User: The target is a Maf-like protein from Eumetazoa.

Target sequence: MLQPVMHILKQKTIILASGSPRRKELIENIGLKVILCPSLFEENLDPKSFDSFSAFVEETALQKVLEVEKRLLSEGKKPDVVIGADTMVALGTEMFGKPTSEAEAFTMLSRLSGRGHTVYTGVVIKTDDKIVKFTEKTNVFFGNVDDEQIKGYIATGEPM

Starting binder: RKETVRWEYEVEATEDFPAEEYAVEFSRDEDTGRYTVEFDGEEVEILELFYNLALDAAKSGDTEDYADFGVIFQIAKRLRYIFLQ

Folding the sequences together gives this model.
């Protein structure tokens, strides 16, 4: 996957603009070493002001990347690559963010039960010379689950 | 015998890349004990830990984990594009 450019990437400071240890673990399993730097960008953009869900998640990812890059530079740190992402769950026109509590996770899983939905993931990769953006769409189906199954799943910590 | 986890994804067109429907398939081969991932027509050996992460995501139904398993390969594809120019 990365082998053709690995000799270049090993010399680069690569920042993942995320607070997710899981995302870092996944990325590192394909051979890319990254440093986590959670973004301080307040995620209050209005999805309805964008032409598409893809435009919304790409702009949110870009703002996360720009905030992290600017802050690191102000601290005297120069990242070579900054990678950011933003994820949105859509069911028709209704959007879901990442749950912030077990109660919110329970509500979201209950509403998704027995329904198909689309996950939009906007990704931005920024270097000095380029900004590369893309959106991945994933169609996901939760089977019907009861409250006890949802509570059990939340207790594992997986939704968070 | 192979145990597999297969997920299918779409990536929207950009200026530099066409729209793409693709799959990522994680496999454990019982005969050899090897773990592999297939992406973009390539099959690459992976760690047991990475396969187990994919299996756990499939069992949990976590939508962000599911999406992230496609995104990381597309990130790799974009990094190759950026640095092979």
């Amino acid at each position: 996957m990365l082998q053709p450019v690995m000799h270049i990437l090993k010399q680069k400071t690569i920042i993942l603009a995320s607070g997710s240890p899981r995302r870092k673990e996944l990325i590192e399993n394909i051979g890319l070493k990254v440093i986590l730097c959670p973004s301080l960008f307040e995620e209050n953009l209005d999805p309805k002001s964008f032409d598409s869900f893809s435009a919304f998640v790409e702009e949110t990812a870009l703002q996360k990347v720009l905030e992290v890059e600017k802050r690191l530079l102000s601290e005297g740190k120069k990242p070579d690559v900054v990678i950011g992402a933003d994820t949105m769950v859509a069911l028709g026109t209704e959007m879901f963010g990442k749950p912030t509590s077990e109660a919110e996770a329970f509500t979201m899983l209950s509403r998704l039960s027995g329904r198909g939905h689309t996950v939009y993931t906007g990704v931005v990769i920024k270097t000095d010379d380029k900004i590369v953006k893309f959106t991945e769409k994933t169609n996901v189906f939760f089977g019907n689950v009861d409250d006890e199954q949802i509570k059990g799943y939340i207790a594992t910590g997986e939704p968070m | 015998r192979k145990e597999t986890v297969r997920w299918e994804y779409e990536v929207e067109a950009t200026e530099d890349f066409p729209a793409e429907e693709y799959a990522v398939e994680f496999s454990r081969d019982e005969d050899t004990g090897r773990y592999t991932v297939e992406f973009d027509g390539e099959e690459v050996e992976i760690l047991e830990l990475f396969y187990n992460l994919a299996l756990d995501a499939a069992k949990s139904g976590d939508t962000e984990d599911y999406a992230d398993f496609g995104v990381i390969f597309q990130i790799a594809k974009r990094l190759r594009y950026i640095f092979l120019q």

All structures and binding effects here are evaluated computationally, not measured.

Do E12P and T14G weaken or strengthen the binder's grip?

Reply: They are predicted to weaken it. The binder's loop residue E12 hydrogen-bonds to target S54 and the T135 backbone and forms a salt bridge with K137. Proline, lacking both charge and a backbone NH, only rests against T135 and K137. Glycine gives up T14's contact with target F134, so either mutation could be responsible.

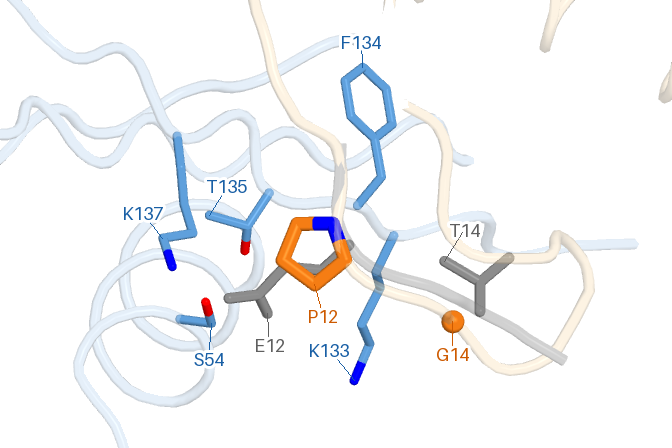
E12P and T14G near target S54, F134, T135 and K137, with old side chains gray, new ones orange and target residues blue. In every panel, a dashed line is a polar contact in that particular model; a bond that most other predictions lack is treated as absent in the text.

User: Is the E12P, Y81H mutant the better binder?

Reply: No, it is predicted to be worse. P12 again loses the polar bonds, while H81, in the second helix, drops only a faint contact with target K130. Proline is the likelier cause, though it isn't tested alone.

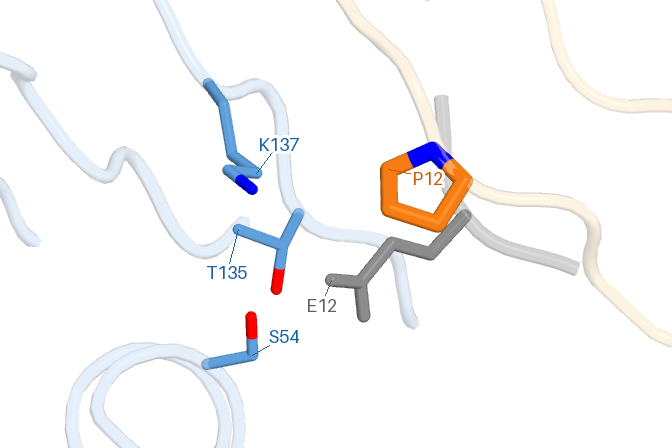
E12P beside target S54, T135 and K137.

User: Are A76N and L79T favourable for binding?

Reply: No, they are predicted to be highly unfavourable. In the second helix, A76 and L79 both touch target L2, and L79 also reaches L32. The mutant has no reliable bound structure, but polar side chains plausibly suit this greasy patch poorly.

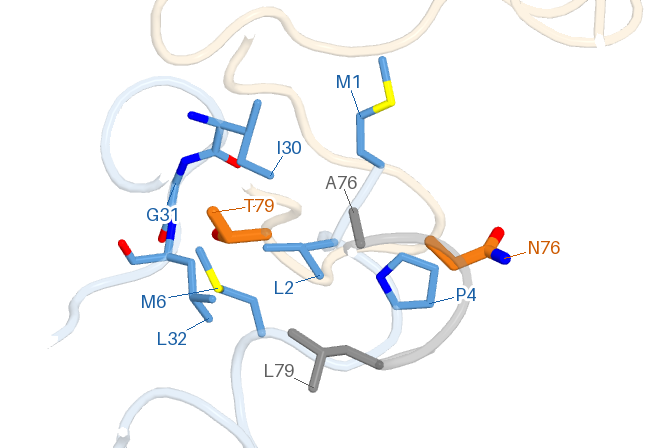
A76N and L79T laid onto the earlier pose, near target L2 and L32.

User: Would L79I improve on the best design so far?

Reply: No, it is a lateral move in the predictions. Isoleucine keeps target L2 and trades L32 for L9 and I125, suggesting that the patch accepts either hydrophobic shape.

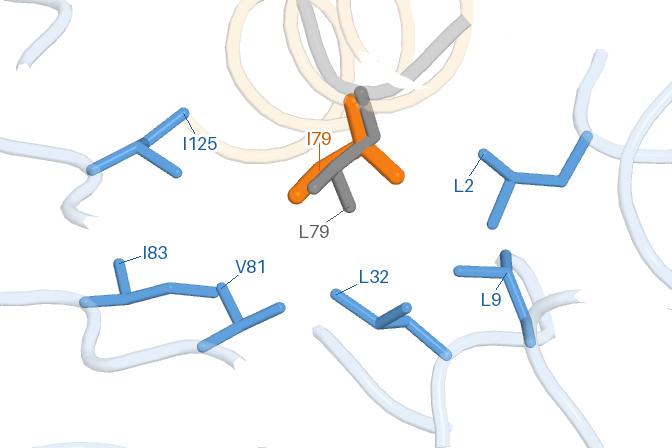
L79I among target L2, L9, L32 and I125.

User: Do L49P and L84V loosen or tighten the grip?

Reply: They tighten the predicted grip, making this the best design so far. Proline removes the first helix's faint contact between L49 and target E25, and V84 keeps target V5 but loses P4. Elsewhere, binder V44 gains target M1 and binder E64 gains target R23. Those may help, but neither mutation can be credited separately. Both carry forward.

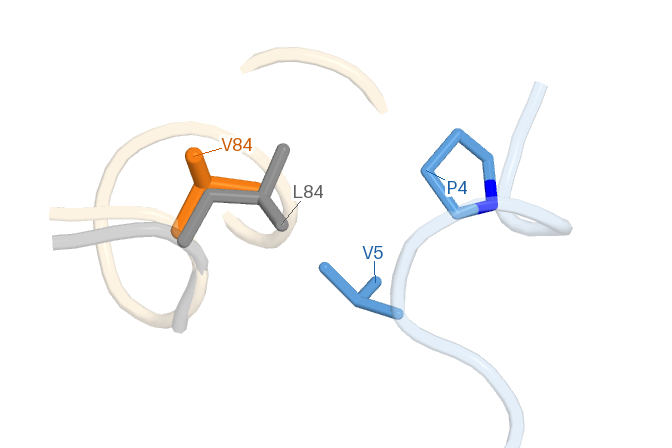
L84V beside target P4 and V5.

User: Does A67W make a better binder?

Reply: No, it is predicted to be far worse. A67, in the second helix, just brushes target V119, T121, E136 and T138. Tryptophan instead meets target L16, R23 and A85 in a shifted pose, probably because the original space cannot hold it.

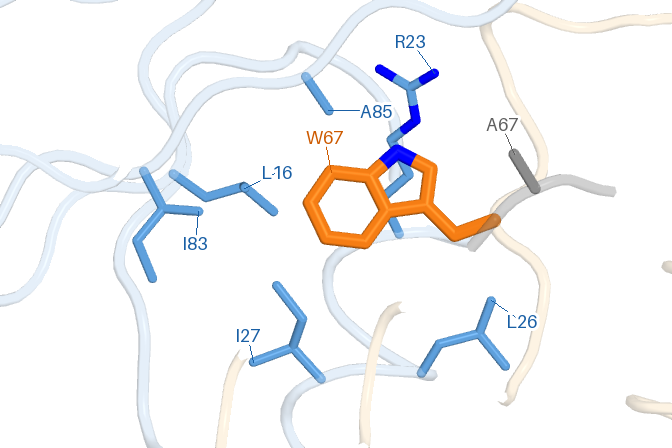
A67W near target L16, R23 and A85, with the old binder laid onto the new pose.

User: Is F73Y a favourable mutation?

Reply: No, it is computed to be unfavourable. F73, on the same helix, lies against target M1 and I30. Tyrosine keeps only M1, and binder E42 and V44 lose their contacts with that methionine. The added hydroxyl may disturb this nonpolar corner.

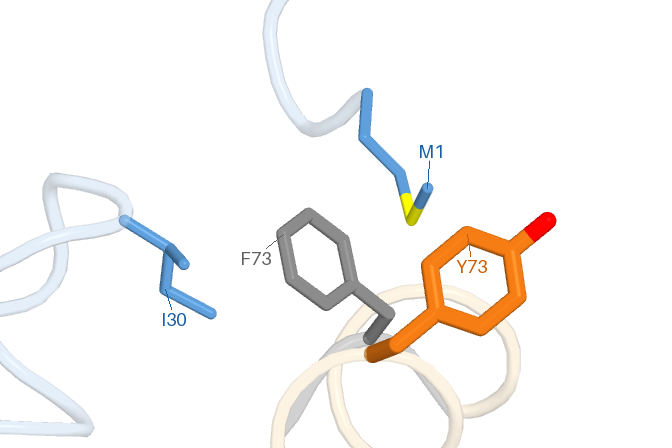
F73Y beside target M1 and I30.

User: Would swapping in D62Y and V71H be an improvement?

Reply: No, the predicted result is about level. In the binder's loop, Y62 replaces a likely repulsion from target E158 with packing against Y153. On the second helix, H71 retains target T121 and the backbone hydrogen bond to E136, adding V123 and F134. However, binder E64 loses its salt bridge to target R23, so gains and losses may cancel.

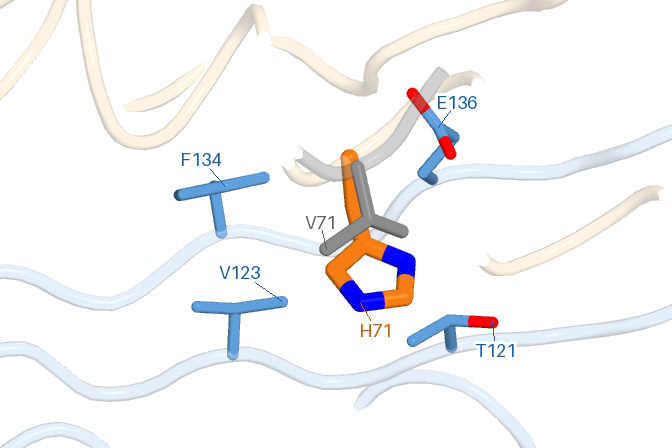
V71H among target T121, V123, F134 and E136.

User: Do G61M and F73E weaken or strengthen binding?

Reply: They are expected to weaken it. The loop's G61 makes a backbone hydrogen bond to target Y153, whereas methionine meets M108 and L109 in a shifted pose. E73 loses both target M1 and I30, consistent with that site preferring a nonpolar ring, though the two effects are entangled.

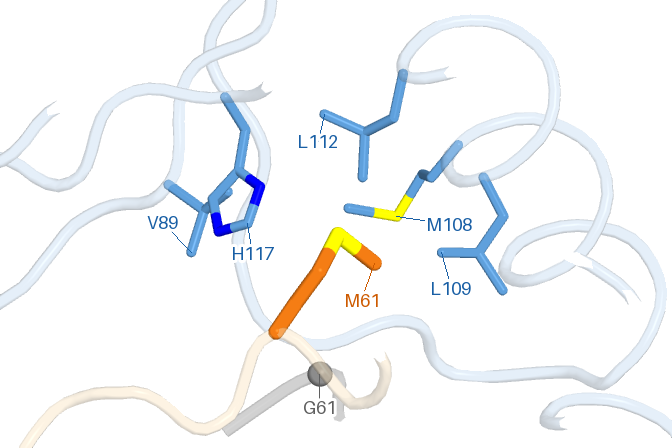
G61M near target M108 and L109, with the old binder laid onto the new pose.

User: Is the L53Q mutant the stronger binder?

Reply: No, it is predicted to be comparable. L53, in the first helix, leans on target E25. Glutamine hydrogen-bonds to E25 and N29 and touches L26. These bonds may merely replace ones to water.

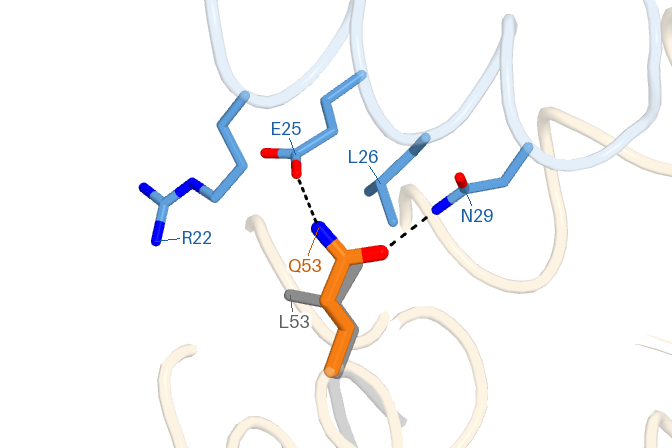
L53Q beside target E25, L26 and N29.

User: Do V37W and T63L favour binding?

Reply: No, they are predicted to harm it severely. Tryptophan, on the third strand, loses V37's faint contact with target M1, and binder V44 loses M1 too. L63, on the second helix, keeps target V119 and adds V89. These contacts don't explain so large a drop.

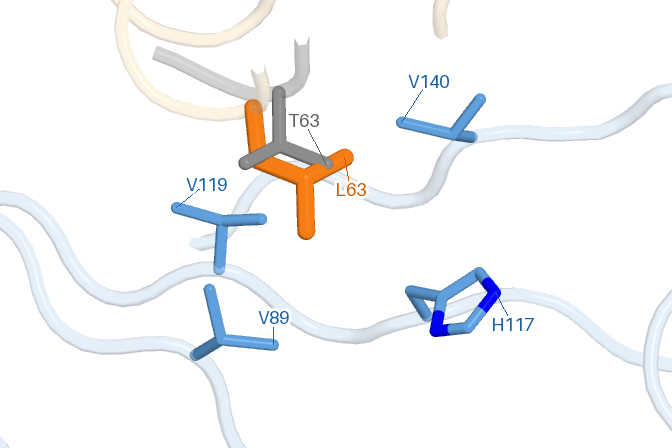
T63L near target V89 and V119.

User: Would E12I with F73Y improve on the best design so far?

Reply: No, it is a predicted setback. Isoleucine preserves the backbone bond to target T135 but loses the S54 hydrogen bond and K137 salt bridge. Y73 again loses target I30. Since F73Y already scores worse alone, the cost of E12I is uncertain.

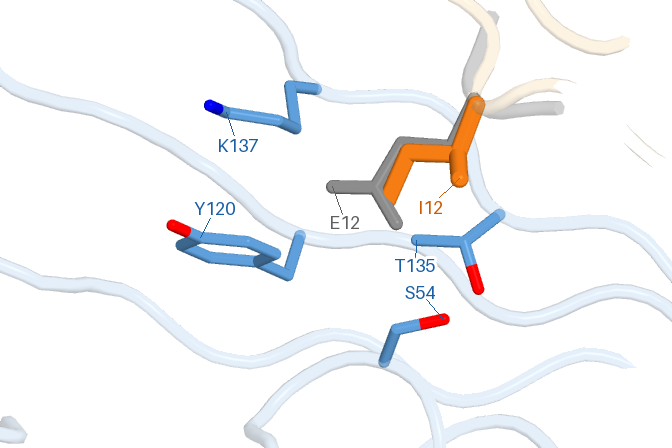
E12I beside target S54, T135 and K137.

User: What do A67N and I82A do to the grip?

Reply: They weaken it in the model. N67 touches target V119 and hydrogen-bonds to T121 and T138. But near the second helix's end, alanine abandons I82's packing against target I125 and V132, barely reaching K130. That loss may outweigh the new bonds, or asparagine may itself crowd the site.

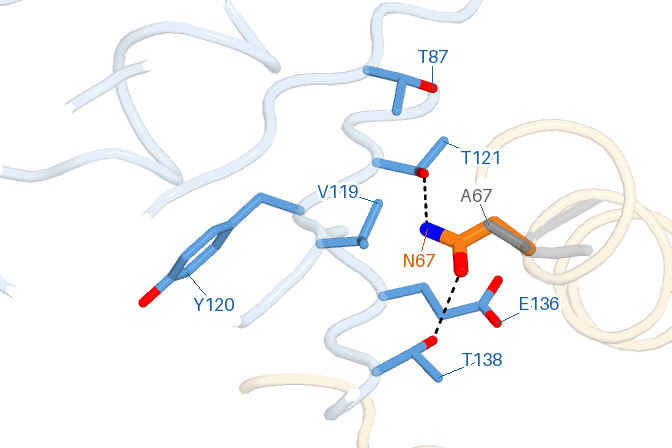
A67N near target V119, T121 and T138.

User: Is the L53F, E64K mutant a better binder?

Reply: No, it is predicted to be worse. F53 extends its contact from target E25 to R22 and L26. However, K64, early in the second helix, replaces a salt bridge to target R23 with a neighbouring positive charge. Repulsion is the likelier culprit.

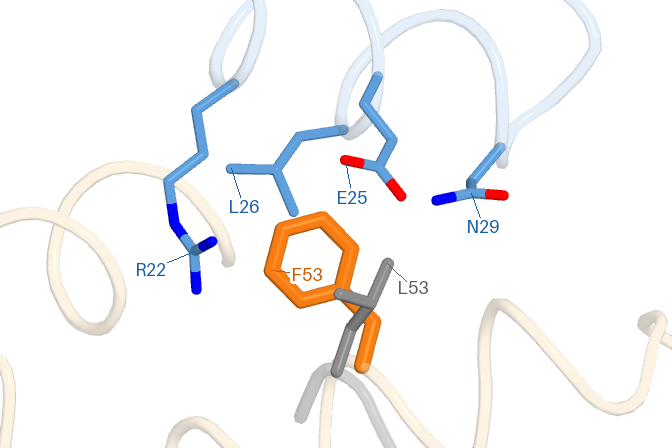
L53F beside target R22, E25 and L26.

User: Are F50W and A67L favourable mutations?

Reply: No, they are computed to be very unfavourable. On the first helix, W50 keeps target N29 but trades I30 for L26. L67 finds no lasting contact, and the pose shifts. As with A67W, this suggests crowding at position 67, although W50 may contribute.

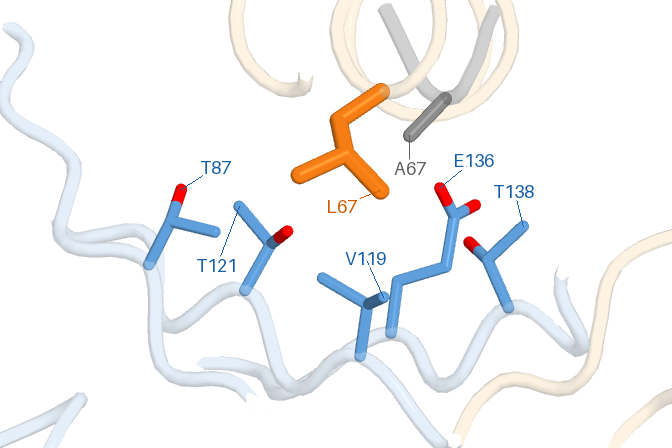
A67L near target V119, T121, E136 and T138.

User: Would E21R be a step up from the best design so far?

Reply: Yes, it is a predicted improvement and carries forward. Neither side chain at this second-strand position touches the target consistently, so contacts don't explain the gain.

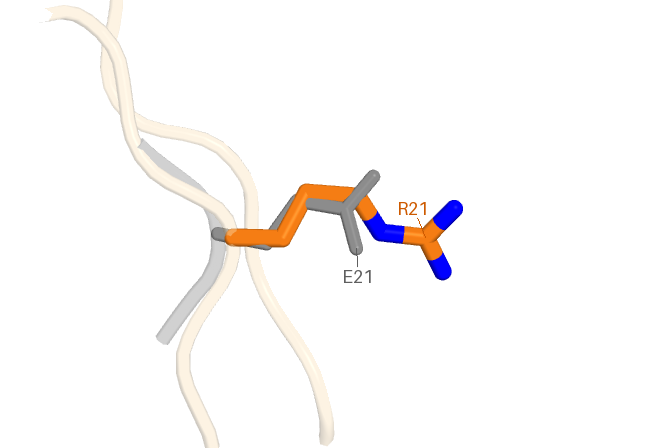
E21R, with no target residue close enough to be drawn.

User: Does F83Y weaken or strengthen the grip?

Reply: Neither, the predicted grip is essentially unchanged. At the second helix's end, tyrosine keeps F83's contacts with target V5, I8, L9 and V81 and adds K12. The hydroxyl seems tolerated here, perhaps because it can reach a polar rim.

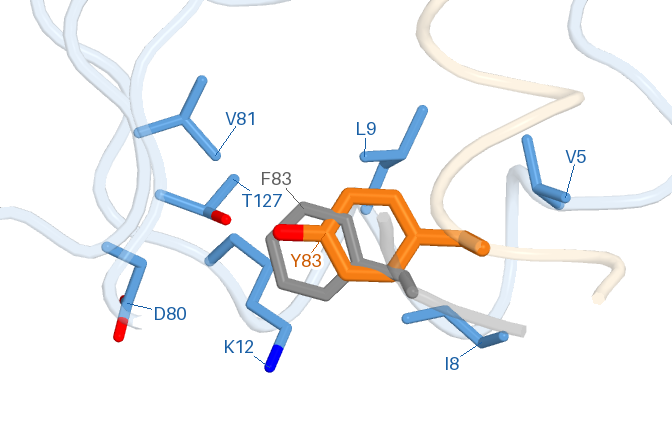
F83Y among target V5, I8, L9, K12 and V81.

User: Which design is best overall, and what does this target want?

Reply: The best predicted design carries E21R, L49P and L84V: RKETVRWEYEVEATEDFPAERYAVEFSRDEDTGRYTVEFDGEEVEILEPFYNLALDAAKSGDTEDYADFGVIFQIAKRLRYIFVQ

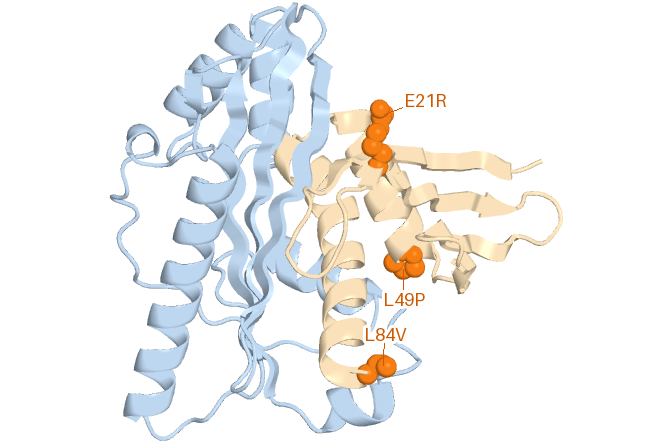
The final complex, with the target pale blue, the binder pale orange and the mutated side chains as orange spheres.

The predictions favour a hydrophobic face on the binder's second helix. I72 and F73 meet target I30, A76 and L79 meet L2, I75 and I82 meet I125, and F83 meets the patch around V5 and L9. Phenylalanine is preferred to tyrosine at 73, while 83 accepts either, and 79 accepts leucine or isoleucine. Position 67 appears best kept small.

Around that core, the favoured design pairs the backbone of binder E10 and E12 with target K137 and T135, and both glutamates form salt bridges to K137. Acidic binder residues E64, D65 and D68 complement target R22 and R23.

The predictions argue against bulk at 67 and added polarity at 73. Less certainly, because these mutations come in pairs, they also disfavour proline at 12, a positive charge at 64, polar residues at 76 and 79, and trimming the hydrophobic side chain at 82.